Client: The target is the CdiI immunity protein domain-containing protein from Pseudomonadaceae: MGVLEVCLDVLEIRNWISEKLMLIRSDISKEAFSDISHYMTHGEYEMAFEYLLLEVMDLKLNEKFIDGEVVEIAVCLGLDRDYHYDENFWQRLSSIWGRILYEVAES

The starting antibody Fv, numbered sequentially along each chain, is: VH: EVQLVESGGGLVQPGGSLRLSCAASGFTISKYGIHWVRQAPGKGLEWVAYINPNQGQTSYADSVKGRFTISADTSKNTAYLQMNSLRAEDTAVYYCAREQPSEDRPYFFYLGYWGQGTLVTVSS VL: DIQMTQSPSSLSASVGDRVTITCRASQSVFLSLAWYQQKPGKAPKLLIYSAANLQSGVPSRFSGSRSGTDFTLTISSLQPEDFATYYCQQSVTPYPWTFGQGTKVEIK

Structure prediction before any mutation:
């Protein structure tokens, strides 16, 4: 966890990832399910979330997810600053679920 | 300084139409989400509509869907709310408001700037 | 749609009192919760964003907190200028956004 004044606690993040993994269980391969579950049992929630969301984006399951929830979890996990699988992860995620900020951030 | 000025309110009969304007100054409207929020006399706040003026993406409360249309003219730095098929329950002060991203969390928004409101009265 | 239930709907308090207003969301809104102050005849003014973050220029006697879907606005020592109606609002995307019904604070 980064140095954020207010963010979701780790149990909320864990529960969210578990719920969404079960939501798309029938859409992903047994290997992907097993790998994400492995990260979850080892407390590697950043890696679990990144893998989960990469699967969601690659399989075009985006509309099953609530935009503000995806962005909130990602920011709480520090994934707007750190990447494990895809250096463009945040760019991809924010283009789908994020609000487009590119002219707002400079004001 | 950031300012939003609503205009176009007035008295209208049920079934009538009215167009509200939200003139923006101190910022470029295409860079921010614009919302309409209304408040019936003696009642609370009700979110009405949103537009991304850059991309034209819109959203509406169920209570106004199909009757109201939010739009923006970036060349005039102005947003609009076209209200058709007006009903008595649409009587309210209508505020336009600009989204503001939070300083530490620029992906999350709240309504940081509001106009003074314009009154719409729908009455026989 | 996410319903926001505020309580109480009104209260009377004396200058210097600690005032607490609560807001409950019908489902999780995470941290996407703001508090607004509205004085008669005026537009709302943002006080608190992201559940607990104080907007610039807002006095430090105002604070916000979250426990699950329950949110609290606290005024630690009520001042005469705090006579107003307070609204919570969830800002979860995608829309719609929704407000609580408001809490009117009256000075005794």
């Amino acid at each position: 966890m980064g140095v954020l004044e207010v963010c979701l606690d780790v149990l909320e993040i864990r529960n969210w990832i578990s719920e969404k993994l079960m939501l798309i269980r029938s859409d992903i391969s047994k290997e992907a399910f097993s790998d994400i579950s492995h990260y979850m049992t080892h407390g590697e929630y950043e890696m679990a979330f990144e893998y989960l969301l990469l699967e969601v984006m690659d399989l075009k399951l985006n509309e099953k997810f609530i935009d503000g929830e995806v962005v909130e979890i990602a920011v709480c996990l520090g994934l707007d600053r750190d990447y494990h699988y895809d250096e463009n992860f945040w760019q991809r995620l924010s283009s789908i679920w994020g609000r487009i900020l590119y002219e707002v951030a400079e004001s | 300084e950031v300012q939003l000025v609503e205009s176009g309110g007035g008295l209208v009969q049920p079934g009538g139409s009215l167009r509200l304007s939200c003139a923006a100054s101190g910022f470029t409207i295409s860079k921010y989400g614009i919302h309409w929020v209304r408040q019936a006399p003696g009642k609370g706040l009700e979110w009405v509509a949103y537009i991304n003026p850059n991309q034209g993406q819109t959203s509406y409360a169920d209570s106004v869907k199909g009757r109201f249309t939010i739009s923006a003219d970036t060349s005039k730095n102005t947003a609009y709310l076209q209200m058709n098929s007006l009903r008595a329950e649409d009587t309210a002060v209508y505020y336009c408001a600009r989204e503001q991203p939070s300083e530490d969390r620029p992906y999350f928004f709240y309504l940081g700037y509001w106009g003074q409101g314009t009154l719409v009265t729908v009455s026989s | 749609d996410i319903q926001m239930t505020q309580s109480p709907s009104s209260l009377s308090a004396s200058v210097g009192d600690r005032v607490t207003i609560t807001c409950r969301a019908s489902q999780s809104v995470f941290l996407s919760l703001a508090w607004y102050q509205q004085k008669p005849g005026k537009a709302p003014k943002l006080l608190i964003y992201s559940a607990a973050n104080l907007q610039s220029g807002v006095p430090s006697r105002f604070s916000g907190s979250r426990s699950g879907t329950d949110f609290t606005l606290t005024i630690s020592s009520l001042q005469p200028e705090d006579f107003a109606t307070y609204y919570c609002q969830q800002s979860v995307t995608p829309y719609p956004w929704t407000f609580g019904q408001g809490t009117k604070v009256e000075i005794k």

Consultant: All structures here, and all verdicts on whether binding rises, falls or holds, are computed rather than measured.

Client: What does VH Asn52Ile do?

Consultant: The modelled interaction gets stronger. Asn52, in CDR-H2, has no stable contact, whereas isoleucine packs against target Arg99 and Leu101, although VH Tyr50 loses its hold on that arginine. A nonpolar branch probably suits the leucine and the arginine's hydrocarbon stem. This becomes the working design.

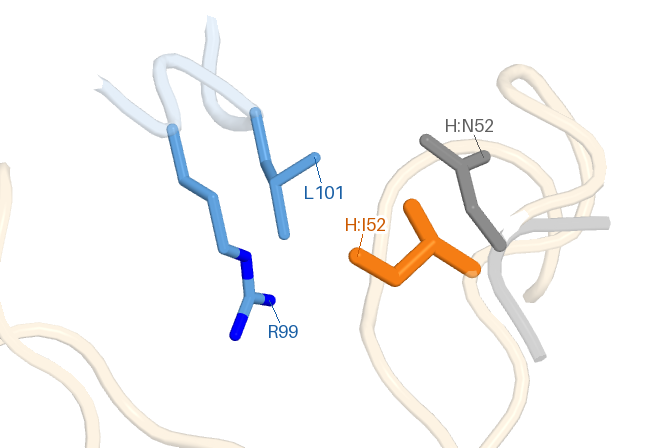
VH Asn52Ile beside target Arg99 and Leu101, with the old side chain gray, the new one orange and target residues blue. Dashes in these pictures mark polar contacts in a single prediction; the discussion ignores those that don't recur across predictions.

Client: And VH Pro106Ile + VL Thr93Asp + VL Trp97Tyr?

Consultant: Predicted binding is sharply reduced, with no reliable placement on the target. VL Thr93 normally touches target Asp67 and bonds backbone to backbone with Gly68, while the other two have little contact. Aspartate might repel Asp67, but no single substitution can be blamed.

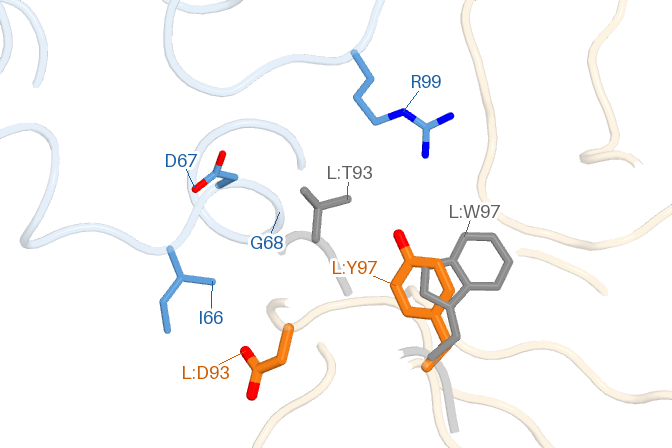
VL Thr93Asp + VL Trp97Tyr overlaid on the earlier pose, near target Asp67, Gly68 and Arg99.

Client: What about VH Pro101Phe + VH Phe108Ile?

Consultant: The modelled interface deteriorates. In CDR-H3, Phe108 rests on target Val71, Glu72 and Val75, but isoleucine finds no lasting contact. VH residue 101 trades target Tyr102 for Val104, and the antibody shifts. Losing the aromatic ring may contribute.

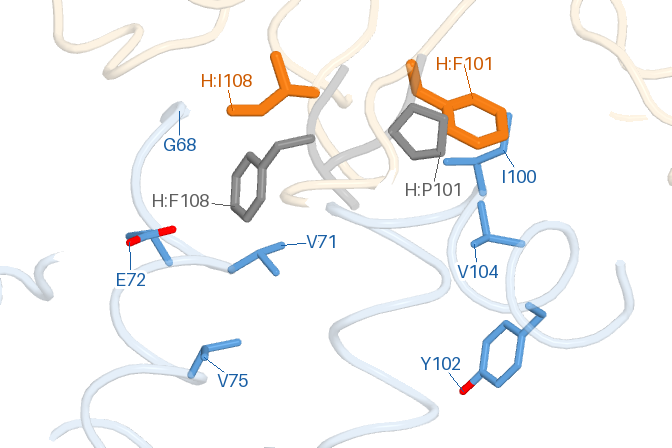
VH Pro101Phe + VH Phe108Ile with target Val71, Glu72, Val75, Tyr102 and Val104.

Client: How does VH Ile52Asn + VH Pro53Thr + VL Pro96Gly fare?

Consultant: It is predicted to impair binding severely. Reverting VH residue 52 gives up its packing on target Arg99 and Leu101, and several contacts with target Tyr102 disappear. Neither proline has a steady contact, so any cost of replacing them may lie in loop shape.

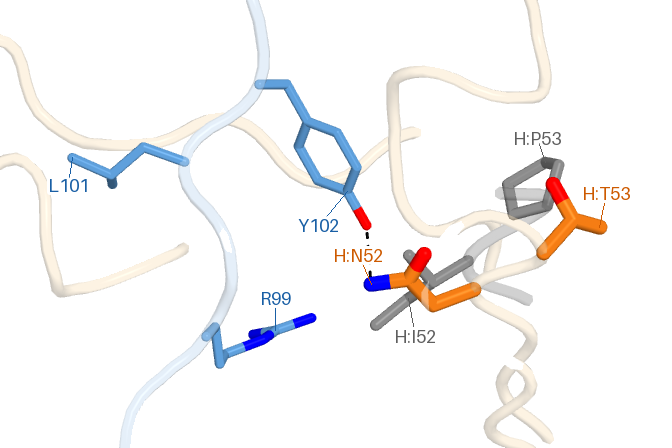
VH Ile52Asn + VH Pro53Thr near target Arg99, Leu101 and Tyr102.

Client: Take VH Pro101Thr + VH Arg105Ile + VL Phe30Ile.

Consultant: The modelled interaction gets much weaker, and no dependable complex emerges. The mutant replaces VH Pro101 against target Tyr102, VH Arg105 in a salt bridge with target Glu72, and VL Phe30 against target Leu8, Trp16, Glu69, Glu72 and Ile73. Any of these could matter.

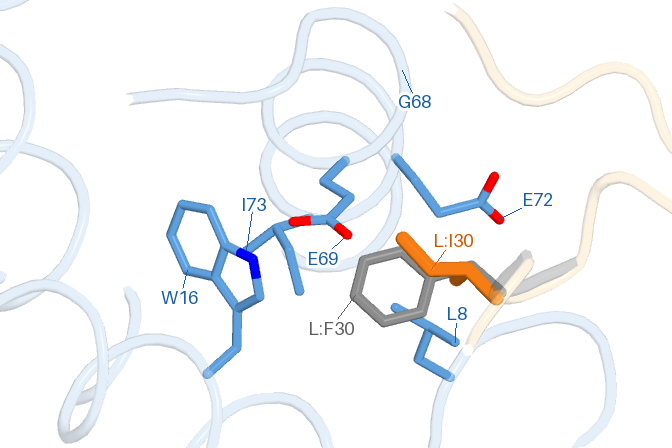
VL Phe30Ile superimposed on the earlier pose, among target Leu8, Trp16, Glu69, Glu72 and Ile73.

Client: What happens with VL Thr93Ser + VL Pro94Phe?

Consultant: Predicted binding is greatly reduced, leaving the docking uncertain. Both original CDR-L3 residues lie against target Asp67. Proline's rigidity may help align the neighboring backbone bond to target Gly68, though this pair cannot separate the effects.

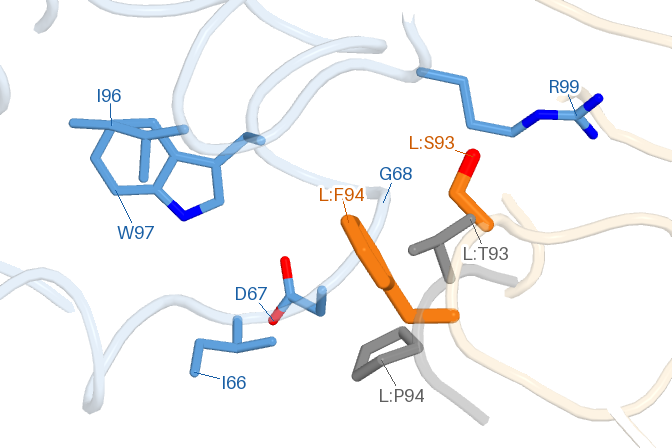
VL Thr93Ser + VL Pro94Phe beside target Ile66, Asp67 and Gly68.

Client: And VH Tyr107Leu + VH Phe108Ser + VL Leu31Met?

Consultant: The modelled interface deteriorates badly, with no trustworthy arrangement. Ordinarily VH Tyr107 covers target Val75, Asp80 and Trp90, VH Phe108 lies alongside, and VL Leu31 meets target Val6, Cys7 and Glu72. Removing two adjacent rings plausibly sacrifices too much packing.

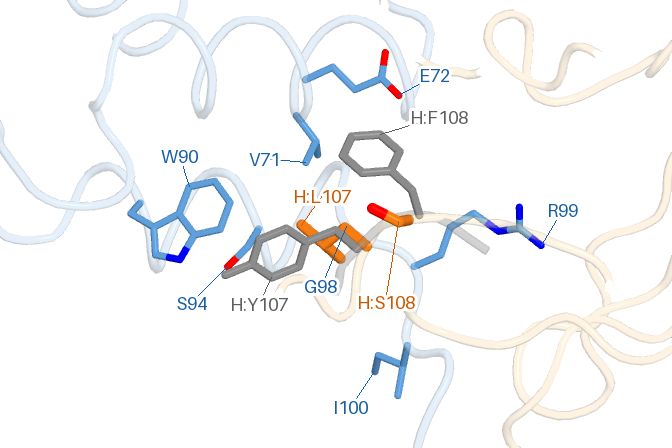
VH Tyr107Leu + VH Phe108Ser with target Val71, Glu72 and Trp90.

Client: What about VH Phe108Tyr alone?

Consultant: This is predicted to diminish binding drastically, and the complex cannot be placed with confidence. The added hydroxyl may sit poorly where phenylalanine meets target Val71, Glu72 and Val75, but the contacts do not establish why.

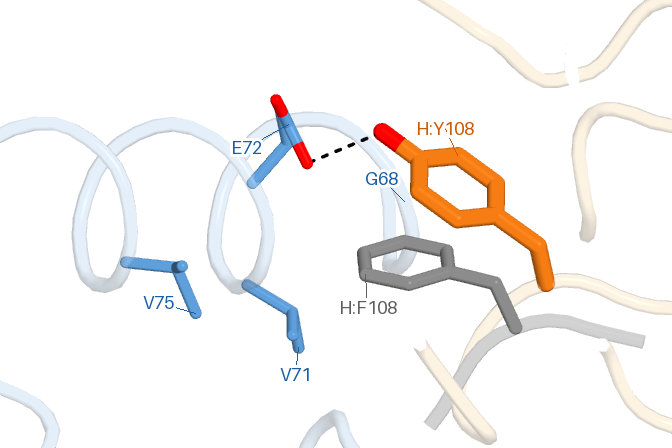
VH Phe108Tyr next to target Val71, Glu72 and Val75.

Client: And VL Phe30Val?

Consultant: The modelled interaction gets far weaker, with no settled binding position. Valine is probably too short to span target Leu8, Trp16 and Ile73 as this CDR-L1 phenylalanine does.

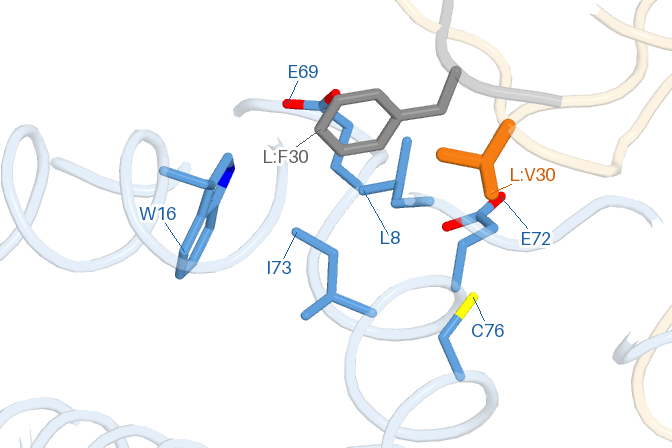
VL Phe30Val facing target Leu8, Trp16 and Ile73.

Client: What comes of VH Ile52Tyr?

Consultant: Predicted binding is heavily reduced, and the antibody's placement becomes unreliable. The space by target Arg99 and Leu101 seems to suit a compact nonpolar group better than a long ring with a polar tip.

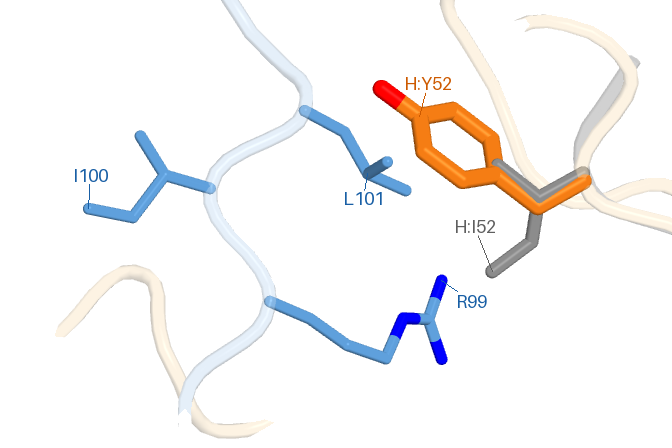
VH Ile52Tyr laid over the earlier pose, by target Arg99, Ile100 and Leu101.

Client: How about VH Asn54Tyr + VL Thr93Ser?

Consultant: This pair is predicted to improve binding and joins the working design. VH Asn54 only grazes target Leu101, while tyrosine packs against Leu101 and Tyr102 and hydrogen-bonds to the Ile100 backbone. VL Ser93 loses the packing on target Asp67 but keeps the Gly68 backbone bond. Tyrosine's reach likely helps, though it is not isolated. Serine's tolerance here also points to VL Pro94Phe as the earlier problem.

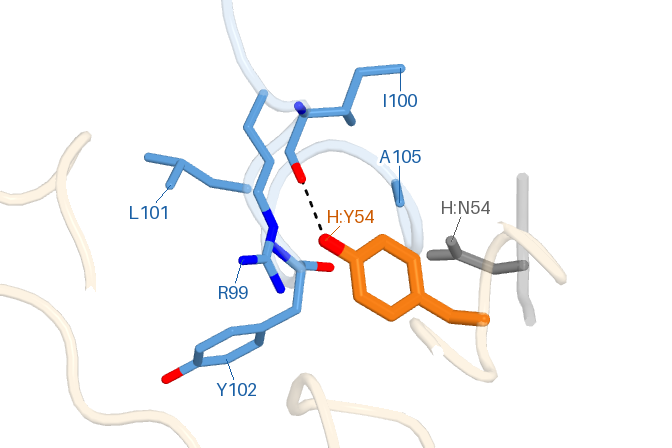
VH Asn54Tyr alongside target Ile100, Leu101 and Tyr102.

Client: What does VL Phe30Tyr do?

Consultant: The modelled interface deteriorates markedly, yielding no credible docking. The patch around target Leu8, Trp16 and Ile73 may lack room or a partner for the hydroxyl. Together with the valine result, this suggests a close fit to phenylalanine.

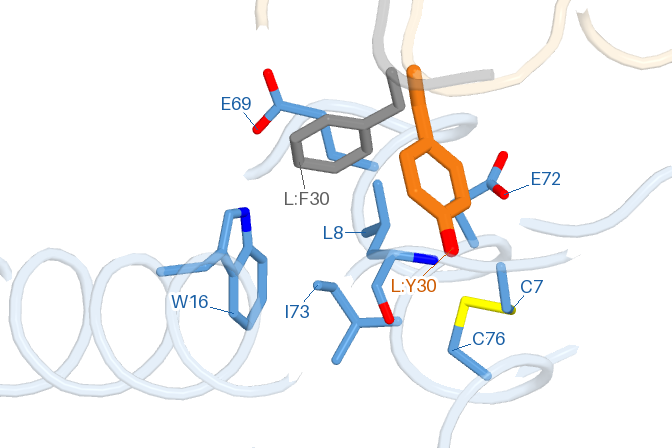
VL Phe30Tyr mapped onto the earlier pose, with target Leu8, Trp16 and Ile73.

Client: And VH Ser30Asn?

Consultant: Predicted binding is improved, so the working design keeps it. Serine in CDR-H1 has no regular contact, and asparagine merely brushes target Tyr102. VH Tyr54 gains packing on target Ile100 as VH Gln55 loses it, and VH Pro106 reaches target Leu101. The benefit may be indirect.

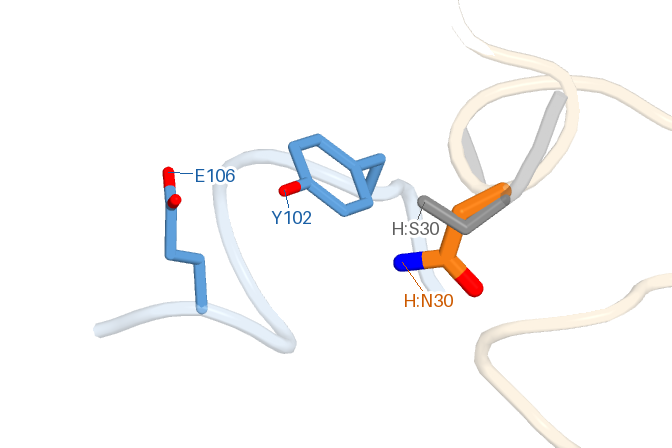
VH Ser30Asn near target Tyr102 and Glu106.

Client: What about VL Asn53Leu?

Consultant: Predicted binding is essentially unchanged. This CDR-L2 position swaps contact with target Glu5 for Val6, while VH Pro106 loses target Leu101. The changes may cancel, and the working design retains asparagine.

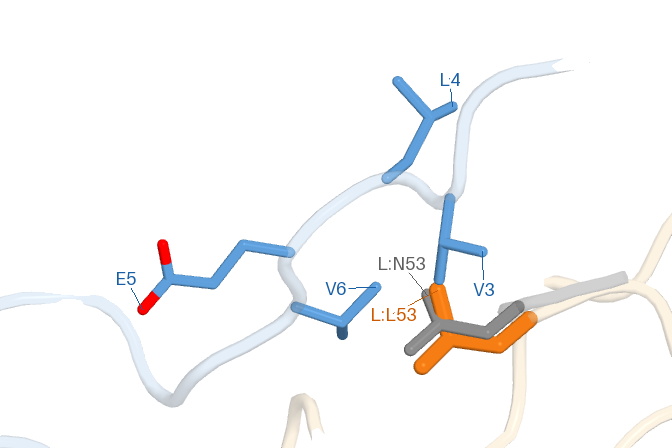
VL Asn53Leu beside target Glu5 and Val6.

Client: Consider VH Asn30Met + VH Tyr54Gln + VL Leu31Lys.

Consultant: The modelled interaction gets considerably weaker, without a convincing complex. By now VH Tyr54 hydrogen-bonds to target Arg99 and the Ile100 and Tyr102 backbones, with packing extending to Ala105. Glutamine may not cover that surface, and VL Lys31 would bring charge to target Val6 and Cys7. The individual costs are unresolved.

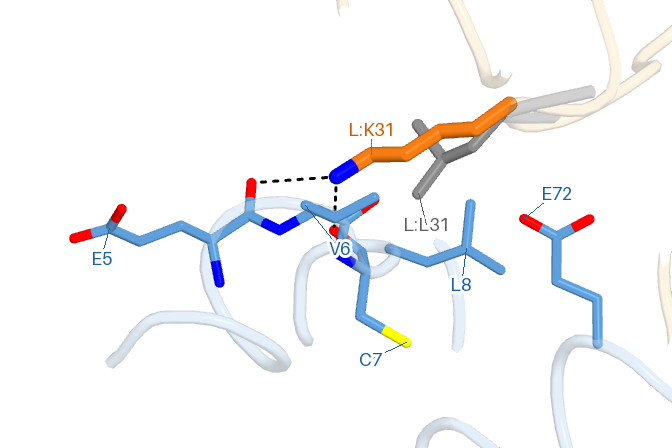
VL Leu31Lys near target Val6, Cys7 and Glu72.

Client: And VH Gly33Ala + VH Glu99Leu?

Consultant: They are predicted to impair binding substantially. VH Glu99 forms a salt bridge with target Arg99, which VH Gly33 just skims, and neither replacement holds a contact. The antibody moves, and VH Ile52 and Tyr54 also lose that arginine. The missing charge pairing is a likely cause.

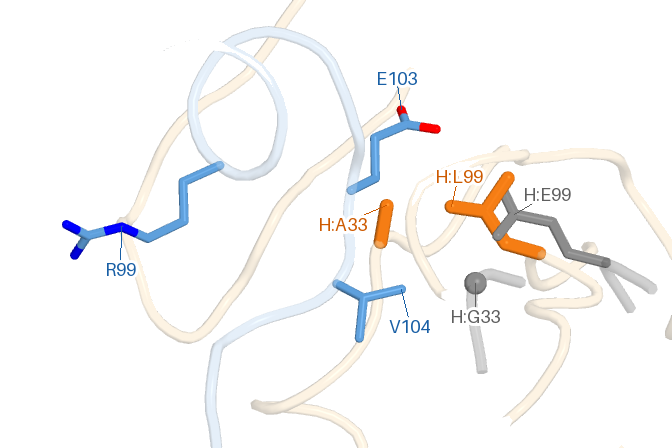
VH Gly33Ala + VH Glu99Leu with target Arg99, Glu103 and Val104.

Client: What of VH Gly33Ala + VH Ile52Phe + VH Arg105Tyr?

Consultant: Predicted binding is steeply reduced, and no firm placement results. Tyrosine cannot reproduce the salt bridges from VH Arg105 to target Glu5 and Glu72. The other substitutions may crowd target Arg99, so the blame remains uncertain.

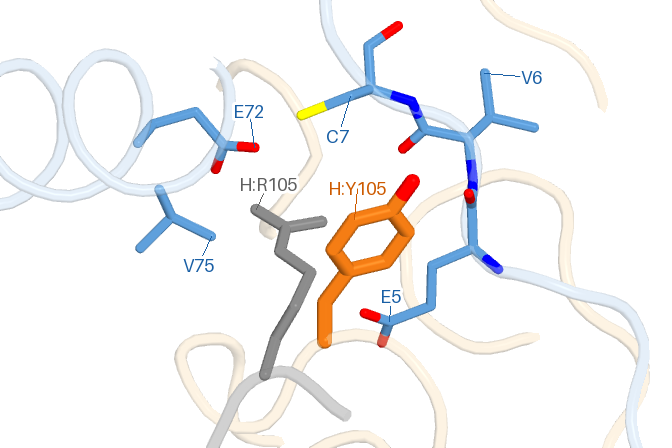
VH Arg105Tyr set onto the earlier pose, near target Glu5 and Glu72.

Client: How does VH Phe108Trp + VL Ser50Arg + VL Val92Leu fare?

Consultant: The modelled interface improves, and all three are kept. VH Trp108 gives up target Val71 but retains Val75 and hydrogen-bonds to Glu72. Its ring NH may be better placed than tyrosine's hydroxyl. VL Ser50 hardly reaches target Glu5, whereas arginine forms a salt bridge with Glu72 and bonds to the Val6 backbone. VL Leu92 turns glancing contact with target Ile66 and Gly68 into packing. Meanwhile, VH Arg105 switches from target Glu72 to Asp80, close to the like-charged Arg81. The credit belongs to the combination.

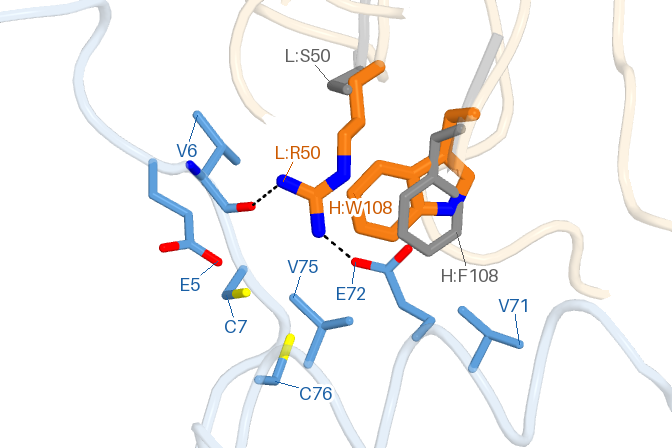
VH Phe108Trp + VL Ser50Arg around target Val6, Glu72 and Val75.

Client: Which design is best overall?

Consultant: That last mutant, with predicted binding greatly improved over the start and a confidently modelled interface. It carries VH Ser30Asn + Asn52Ile + Asn54Tyr + Phe108Trp and VL Ser50Arg + Val92Leu + Thr93Ser: VH: EVQLVESGGGLVQPGGSLRLSCAASGFTINKYGIHWVRQAPGKGLEWVAYIIPYQGQTSYADSVKGRFTISADTSKNTAYLQMNSLRAEDTAVYYCAREQPSEDRPYWFYLGYWGQGTLVTVSS VL: DIQMTQSPSSLSASVGDRVTITCRASQSVFLSLAWYQQKPGKAPKLLIYRAANLQSGVPSRFSGSRSGTDFTLTISSLQPEDFATYYCQQSLSPYPWTFGQGTKVEIK

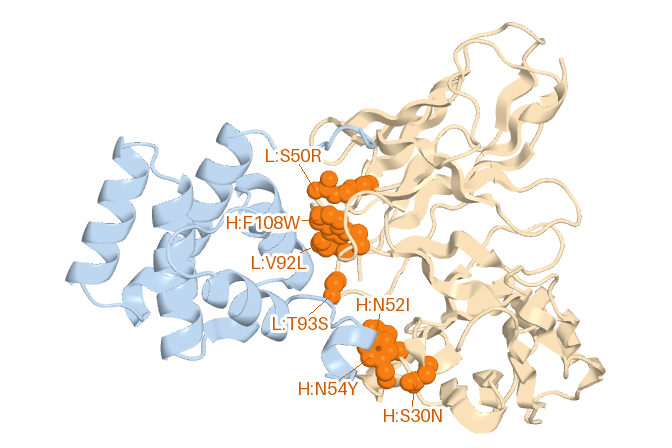
The final complex, with the target pale blue, the antibody pale orange and side chains that differ from the start as orange spheres.

Client: So what does this target want?

Consultant: Along the target's Arg99 to Tyr102 stretch, the predictions favor an acid at VH 99, a compact hydrophobe at VH 52 and tyrosine at VH 54 for both packing and hydrogen bonds. Around target Val75 and Trp90, they favor aromatics, VH Tyr107 and Trp108. The target's Leu8, Trp16 and Ile73 patch suits VL Phe30, with Leu31 beside it.

The target's acids pair with arginines: Glu72 with VL 50, Glu5 and Asp80 with VH 105, and Glu12 with VL framework position 66. Target Ile66 to Gly68 suits VL Leu92, Ser93 and Pro94, with the backbone bond intact.

The predictions argue against tyrosine at VL 30, VH 52 or VH 108, and against shrinking VL Phe30. Less certainly, since those substitutions come in groups, they discourage replacing VL Pro94 or removing the charges at VH 99 and 105.